Side-chain replacements in an antibody Fv against a Devosia DUF6894 protein

The starting design was an antibody Fv modelled against a DUF6894 family protein from an unclassified Devosia. Its heavy chain (HC) lay across a helix and the neighbouring strands, and its light chain (LC) met an acidic loop.

Target sequence: MPRFFFDIHDSDGLFRDDAGLELENMDVAVGMARRTLSDMVRDAFRDSQTTELSVQIRDGSQGPVVLTVKLETRDEAEDQSR

Starting Fv: VH: QVQLQQPGAEVVKPGASVRLSCKASGYTYSMLYINWVKQRPGQGLEWIGNILPKYGVTNHNEKFKSKATLTADTSSSTAYMQLSSLTSDDSAVYYCARSEFYRPYFDYWGQGTTLTVSS VL: DVQMTQSPASLSVSVGETVTITCRASENIKDDLAWYQQKQGKSPQLLVYAASKLAAGVPSRFSGSGSGTQYSLKINSLQSEDFGSYYCQHYLSYPYTFGSGTKLEIK

Co-folded model of the target and the binder:
């Protein structure tokens, strides 16, 4: 089975996955990355400093697949002063 | 509050098998490992292996691969470790401990099950 | 397998003293190192992860440091609740392994 590595990028920086997991295919790996991001986003909504989260999936042979969540609060009234 | 609940003690005969349980509660995250750790009396800690219950993925310390079988029942939020062909060397406290999928340090630990292998 | 060499094996110290416990890995573990505290008769509890980051609720008198193969846990101004055993653990790759432990006793 192919081995997939899950690198995490959050407000604390990059967590590189050196262990990896043997998974049937990339679709399974993407599902795992989405669940991981869901867990991370729940915590991020409690932490006003986190603005971007990503999971990068590497399988060693093709370009990486990256899933990104961006957390943004916009105050359109304040932007009118520009 | 995160809790990992383990039975306090088990007494078994040499040559038998035992199944130790670890019931998780108090969190809604889905991408978590349950790790198993052995501690013999007055001695240090040995990592046995882990399971990612959502996917049934297991990893073992090679030393324990033939001794320990790791399973999980997601409907009851319970992880299991079956220890086979028990000997006195298997008498120890066995902890379960939680780690996040990408942060594999152990953030919460069960209270431990004391296993006594005795004739 | 990565081997963790922890020292000292034990310390007798008084409340208010500062202690340092060291841990050496047999290869570069890239700051994938945790410290656990185990009080007598209790399960381990996480103190430090990523070599230097304090777990939630851990007092600031604890600090972790180091890189590569050499890591330390420092406890400033020891309190009575700090006595017990301390373990380092790497989580770079399988199998995860622990140091042999340091028992911290009241003098």
């Amino acid at each position: 089975m192919p081995r997939f590595f899950f690198d995490i990028h959050d407000s604390d920086g990059l967590f590189r996955d050196d262990a990896g997991l043997e998974l049937e295919n990339m679709d399974v790996a993407v599902g795992m990355a989405r669940r991981t991001l869901s867990d991370m986003v729940r915590d991020a909504f409690r932490d006003s400093q986190t603005t971007e989260l990503s999971v990068q999936i590497r399988d060693g042979s093709q370009g990486p697949v990256v899933l990104t969540v961006k957390l943004e609060t916009r105050d359109e009234a304040e932007d009118q002063s520009r | 509050q995160v809790q990992l609940q383990q039975p306090g003690a088990e007494v078994v005969k040499p040559g038998a098998s035992v199944r130790l349980s670890c019931k998780a509660s108090g969190y809604t995250y889905s991408m978590l490992y349950i790790n198993w750790v052995k501690q013999r009396p007055g001695q240090g800690l040995e990592w046995i292996g882990n399971i990612l219950p959502k996917y049934g993925v297991t990893n073992h310390n090679e030393k324990f691969k033939s001794k320990a079988t790791l399973t999980a029942d997601t409907s009851s939020s319970t992880a299991y470790m079956q220890l086979s062909s028990l000997t006195s060397d298997d008498s120890a406290v066995y902890y379960c401990a939680r780690s996040e999928f990408y942060r594999p340090y152990f953030d919460y630990w069960g209270q431990g099950t004391t296993l006594t292998v005795s004739s | 397998d990565v081997q963790m060499t922890q020292s000292p094996a034990s310390l007798s110290v008084s409340v208010g003293e500062t202690v340092t416990i060291t841990c050496r890995a047999s290869e570069n573990i890239k700051d994938d190192l945790a410290w656990y505290q185990q009080k007598q008769g209790k399960s381990p509890q996480l103190l430090v992860y990523a070599a230097s980051k304090l777990a939630a609720g851990v007092p600031s008198r604890f600090s972790g440091s180091g890189s590569g193969t050499q890591y330390s846990l420092k406890i400033n101004s020891l309190q009575s609740e700090d006595f017990g055993s301390y373990y380092c653990q790497h989580y770079l790759s399988y199998p995860y392994t622990f140091g042999s432990g340091t028992k911290l006793e009241i003098k």

Numbering is sequential along each chain, and residues without an HC or LC label belong to the target. All structures were predicted, and every gain or loss of binding was computed rather than measured.

Along the helix, HC Thr28, Tyr29, Met31 and Tyr55 hydrogen-bonded to Arg42, Asp43, Asp39 and Arg35, respectively. In CDR-H3, HC Phe101 and Tyr102 covered a largely hydrophobic patch. Salt bridges joined HC Arg103 to Asp10 and LC Lys30 to Asp18.

Round 1 tried HC p.Ser30Pro and p.Leu52Asp, giving a far poorer predicted binder. The serine had only brushed Arg35 and Asp39, and the leucine Met32. The variant could not be placed reliably. Proline may have strained the loop, or aspartate may have put a charge beside a nonpolar surface.

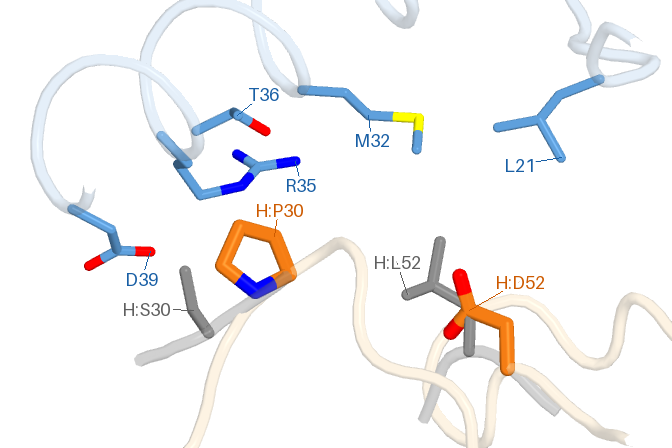
HC p.Ser30Pro and p.Leu52Asp near Met32, Arg35 and Asp39, with old side chains gray, new ones orange and target residues blue. Only one of the repeated predictions is pictured each time, with dashes for its possible hydrogen bonds; the text goes by what most predictions agree on, which may be fewer bonds.

In round 2, HC p.Ser30Ala with p.Tyr55Phe was predicted to be harmless. Alanine rested against Arg35 and bonded to Asp39 through its backbone. Phenylalanine kept Met32 but lost the tyrosine's contacts with Val28 and Arg35. Gains and losses perhaps cancelled, and the parent sequence stayed unchanged.

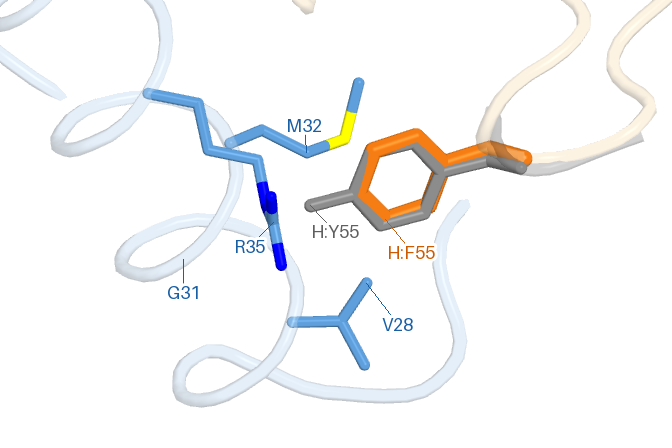
HC p.Tyr55Phe beside Val28, Met32 and Arg35.

Round 3 combined HC p.Tyr29Phe and p.Lys54Leu, and the modelled interface deteriorated. The pair removed the hydroxyl bonded to Asp43 and a lysine lying against Arg35. No dependable pose emerged, but any relief of charge repulsion was apparently insufficient to compensate.

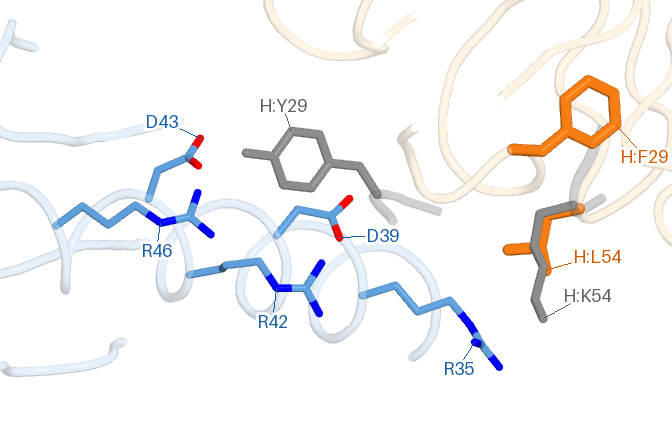
HC p.Tyr29Phe and p.Lys54Leu overlaid on the earlier pose, near Arg35, Arg42 and Asp43.

HC p.Thr28Leu, p.Tyr55Phe and p.Tyr102Asn, in round 4, were together predicted to be harmful. They removed hydroxyls bonded to Arg42 and Arg35, plus the ring covering Ile8, Phe15, Thr36 and Met40. The new placement was uncertain, though small, polar asparagine seemed a poor match for that patch.

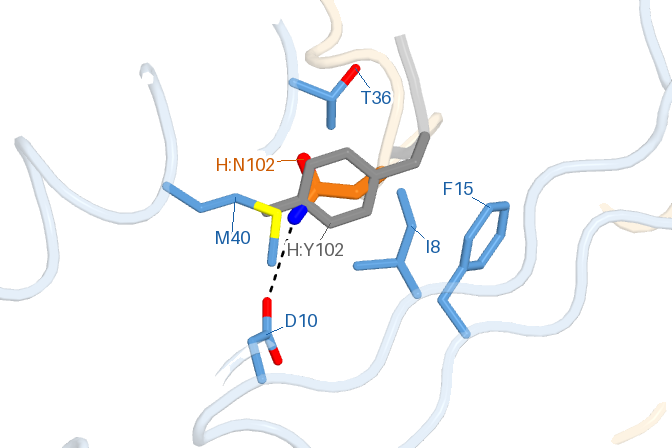
HC p.Tyr102Asn near Ile8, Phe15 and Met40.

Round 5 tested HC p.Phe101Leu alone and produced a poorer predicted binder. Phenylalanine had nestled among Phe6, Leu21 and Met32, whereas the leucine variant found no trustworthy pose. Hydrophobicity alone was probably no substitute for the ring's size and flat shape.

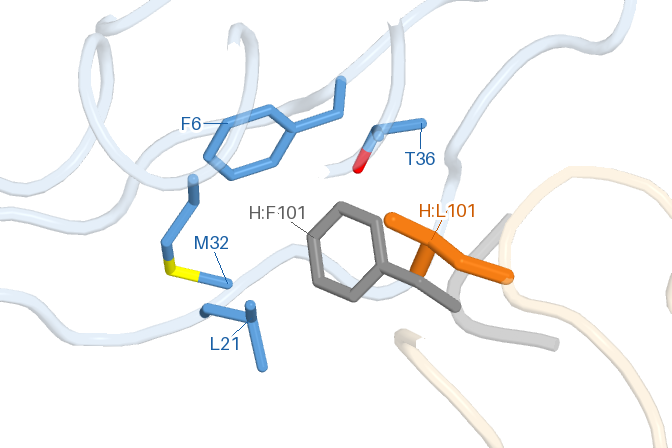
HC p.Phe101Leu among Phe6, Leu21 and Met32.

With HC p.Tyr29Gly and p.Tyr102His in round 6, the modelled interface improved. Glycine gave up the hydrogen bond to Asp43, but histidine made its own while contacting Ile8, Thr36, Asp39 and Met40. A polar ring plausibly suited this border between nonpolar and acidic residues. HC Ser30 also gained bonds to the helix, although the links from HC Tyr55 to Arg35 and HC Arg103 to Asp10 lost their hydrogen bond and salt bridge. Both replacements entered the parent sequence.

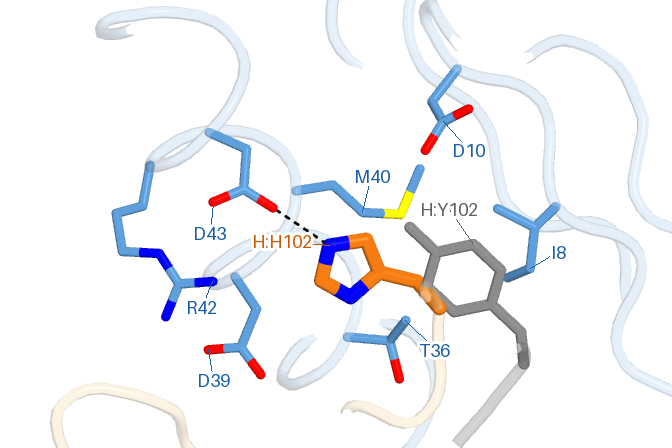
HC p.Tyr102His near Ile8, Asp39, Met40 and Asp43.

Round 7 brought HC p.Thr28Gln, p.Val57Phe and p.His102Met, predicted to be very harmful together. The threonine and valine had only grazed Arg42 and Leu21, so losing histidine's packing and Asp43 bond was the likeliest cause. No reliable pose was available to confirm it.

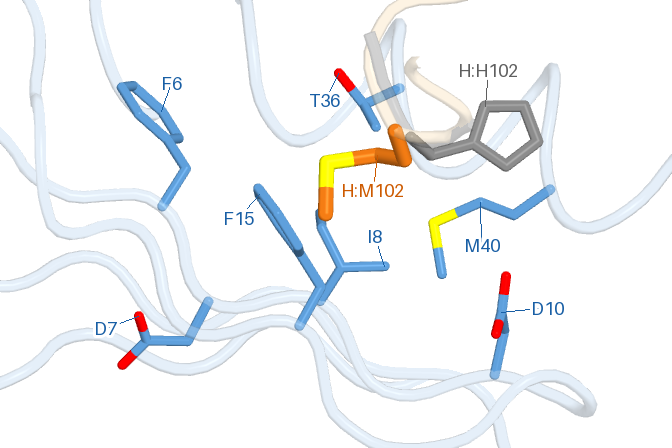
HC p.His102Met overlaid on the earlier pose, near Ile8, Thr36 and Met40.

In round 8, HC p.Tyr33Ile with LC p.Lys53Asn made a much poorer predicted binder, with no settled placement. Neutral asparagine could not reproduce the lysine's salt bridge to Asp12. The tyrosine had scarcely reached Leu21, but might have supported the surrounding loops.

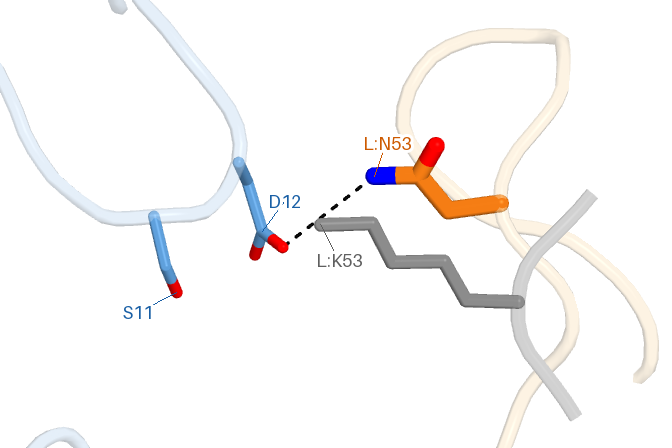
LC p.Lys53Asn beside Ser11 and Asp12.

LC p.Asp32Tyr, alone in round 9, was predicted to be helpful. Aspartate had hardly met Phe15, whereas tyrosine lay against it and hydrogen-bonded to the Arg16 backbone. Removing a negative charge near an acidic loop probably helped too. HC Arg103 regained its Asp10 salt bridge, while HC Ser30 lost its bonds to the helix. The tyrosine was carried forward.

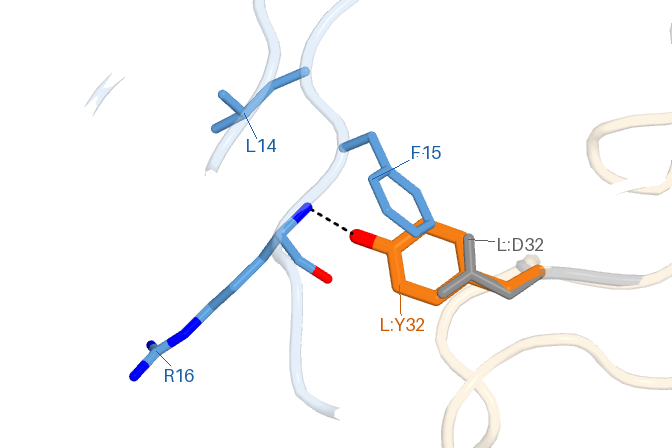
LC p.Asp32Tyr beside Phe15 and Arg16, with the old binder overlaid on the new pose.

Round 10 paired HC p.Asn59Met with p.Phe101Tyr, and the modelled interface deteriorated sharply. Methionine made no lasting contact where asparagine had skimmed Leu21. Tyrosine reached Ile8 and bonded to Asp17, but left Met32 and Thr36. The pose shifted, and LC Tyr32 lost its Arg16 bond. Accommodating the extra hydroxyl may have displaced the Fv.

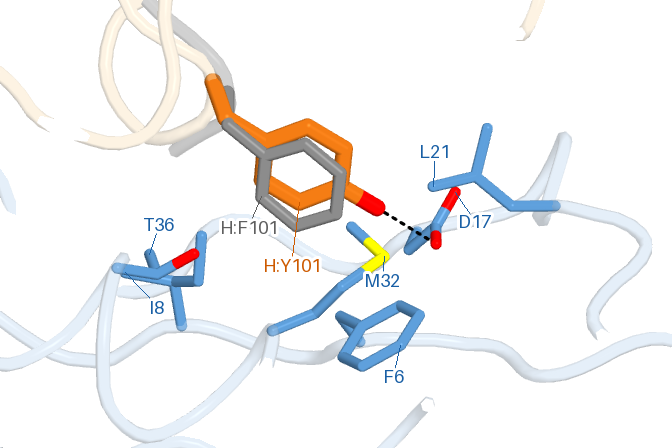
HC p.Phe101Tyr among Phe6, Ile8, Asp17 and Leu21.

Round 11 introduced HC p.Val57Phe, HC p.Glu100Asn and LC p.Leu92Lys, yielding a better predicted binder. Phenylalanine spread over Leu21, Leu23 and Met32, a surface valine had hardly reached. Asparagine made no steady contact but removed a negative charge near Asp43, and lysine turned a marginal Asp18 contact into a salt bridge. Any of the three could have contributed, and all joined the parent sequence.

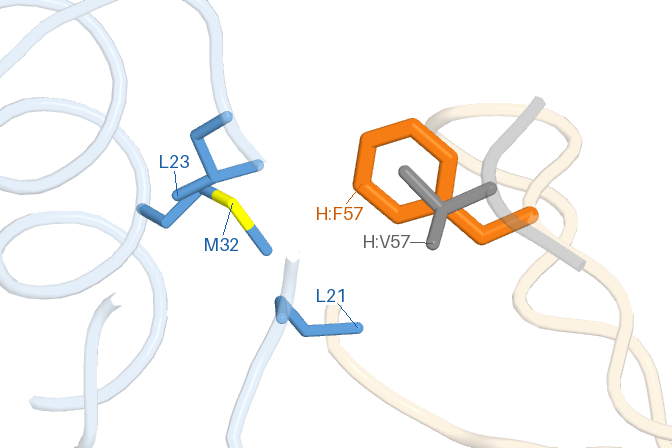
HC p.Val57Phe beside Leu21, Leu23 and Met32.

HC p.Ser30Lys, LC p.Lys53Met and LC p.Tyr91His, in round 12, were predicted to be strongly harmful. HC Lys30 kept the backbone bond to Asp39, but the LC replacements lost hold of Asp12 and Phe15, respectively. HC Thr28 also lost its Arg42 bond. Reduced contact with the target loop was a plausible explanation.

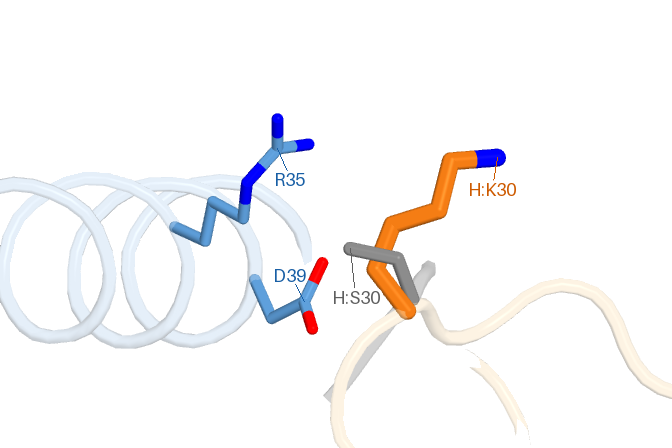
HC p.Ser30Lys near Arg35 and Asp39.

Round 13 tried HC p.Leu52Thr and p.Phe57Leu, resulting in a poorer predicted binder. Threonine lost a faint Met32 contact, and the new leucine held Leu21 without reaching Leu23 or Met32. New polar contacts from HC His102 and Arg103 apparently did not repay the lost packing.

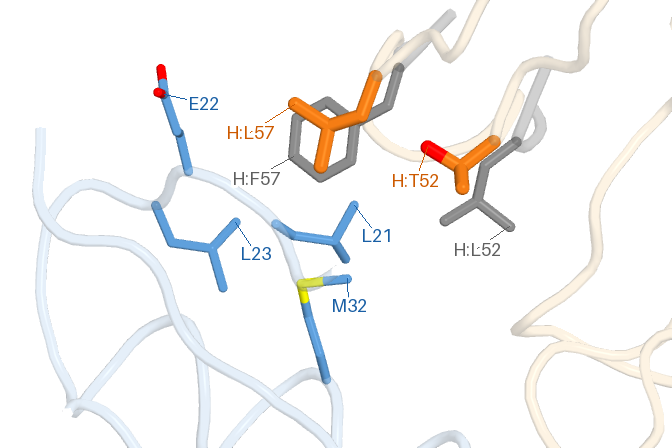
HC p.Phe57Leu and p.Leu52Thr near Leu21, Leu23 and Met32.

In round 14, HC p.Gly29Ser and p.Ser30Thr left predicted binding about level. HC Ser29 gained a hydrogen bond to Asp39, while the backbone bonds to it from HC positions 30 and 31 disappeared. This looked like an exchange of polar contacts, and neither replacement was kept.

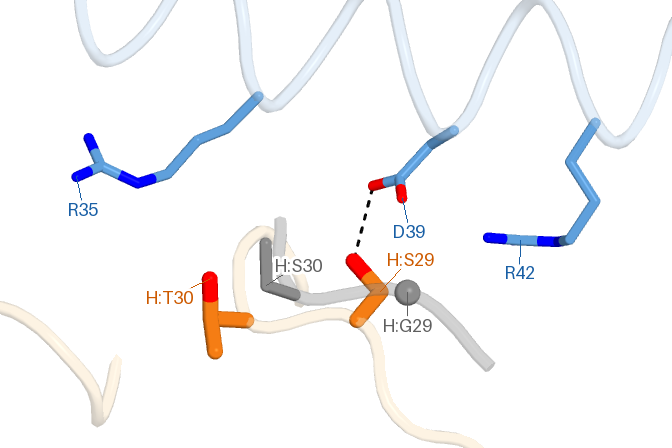
HC p.Gly29Ser and p.Ser30Thr near Arg35, Asp39 and Arg42.

When round 15 combined HC p.Gly29Ser with p.Phe101Leu, the modelled interface deteriorated. Serine again bonded to Asp39. Leucine retained Phe6 and Thr36 but lost Leu21 and Met32, and HC Arg103 traded Asp10 for Asp43. Given round 5, the missing ring was the likelier cause.

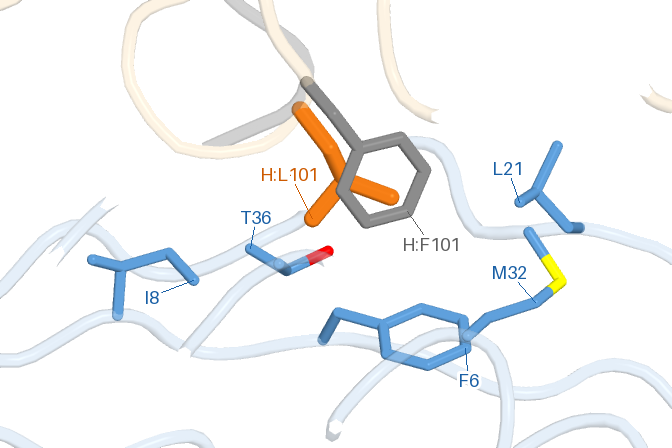
HC p.Phe101Leu among Phe6, Leu21, Met32 and Thr36.

Round 16 tested HC p.Leu52Met and LC p.Lys30Tyr, a pair predicted to be helpful. Methionine, like leucine, only brushed Met32, and tyrosine surrendered the Asp18 salt bridge without finding a steady partner. HC His102 regained its Asp43 bond, but HC Phe101 lost Met32 and LC Tyr49 lost a bond to Asp12. The contacts did not clearly explain the gain. Both replacements were kept.

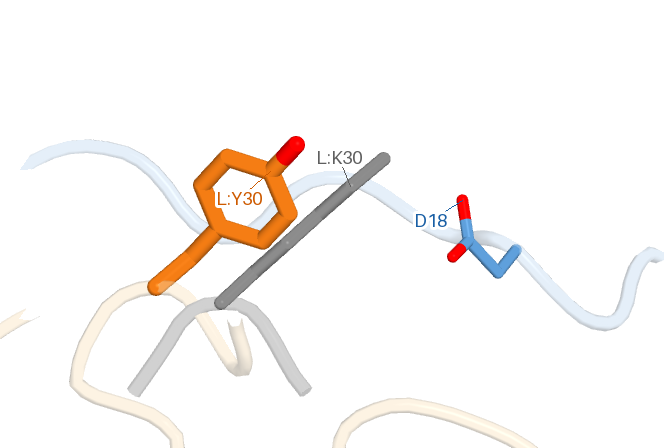
LC p.Lys30Tyr beside Asp18.

The round 16 design was the best overall, a far better predicted binder than the start, with a confidently modelled interface. It carried HC Gly29, Met52, Phe57, Asn100 and His102, together with LC Tyr30, Tyr32 and Lys92.

Final Fv: VH: QVQLQQPGAEVVKPGASVRLSCKASGYTGSMLYINWVKQRPGQGLEWIGNIMPKYGFTNHNEKFKSKATLTADTSSSTAYMQLSSLTSDDSAVYYCARSNFHRPYFDYWGQGTTLTVSS VL: DVQMTQSPASLSVSVGETVTITCRASENIYDYLAWYQQKQGKSPQLLVYAASKLAAGVPSRFSGSGSGTQYSLKINSLQSEDFGSYYCQHYKSYPYTFGSGTKLEIK

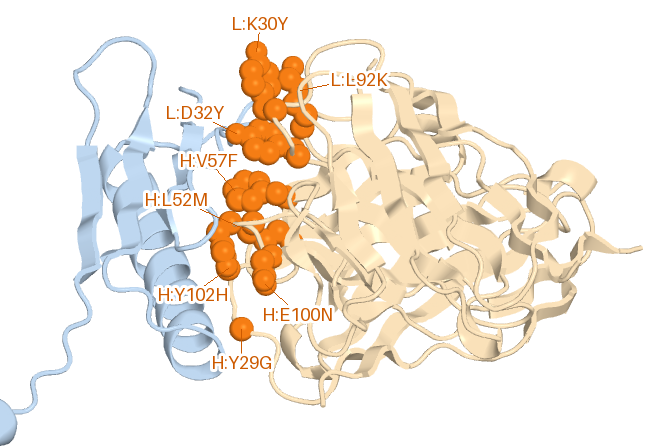
The final complex, with the target pale blue, the binder pale orange and side chains that differ from the start as orange spheres.

The predictions favored rings over the target's nonpolar surface: HC Phe101 on Phe6 and Leu21, HC Phe57 on Leu21, Leu23 and Met32, and LC Tyr32 and LC Tyr91 on Phe15. Along the helix, they favored a polar ring at HC His102 reaching Asp43, packing from HC Met31, and CDR-H1 backbone bonds to Asp39. The acidic residues were best met by positive side chains, with HC Arg103 at Asp10, LC Lys53 at Asp12 and LC Lys92 at Asp18.

The clearest thing to avoid was leucine at HC position 101. On the weaker evidence of combined replacements, the predictions also disfavored tyrosine there, shrinking HC Phe57, removing the ring at HC position 102, making HC position 52 polar, and neutralizing LC Lys53.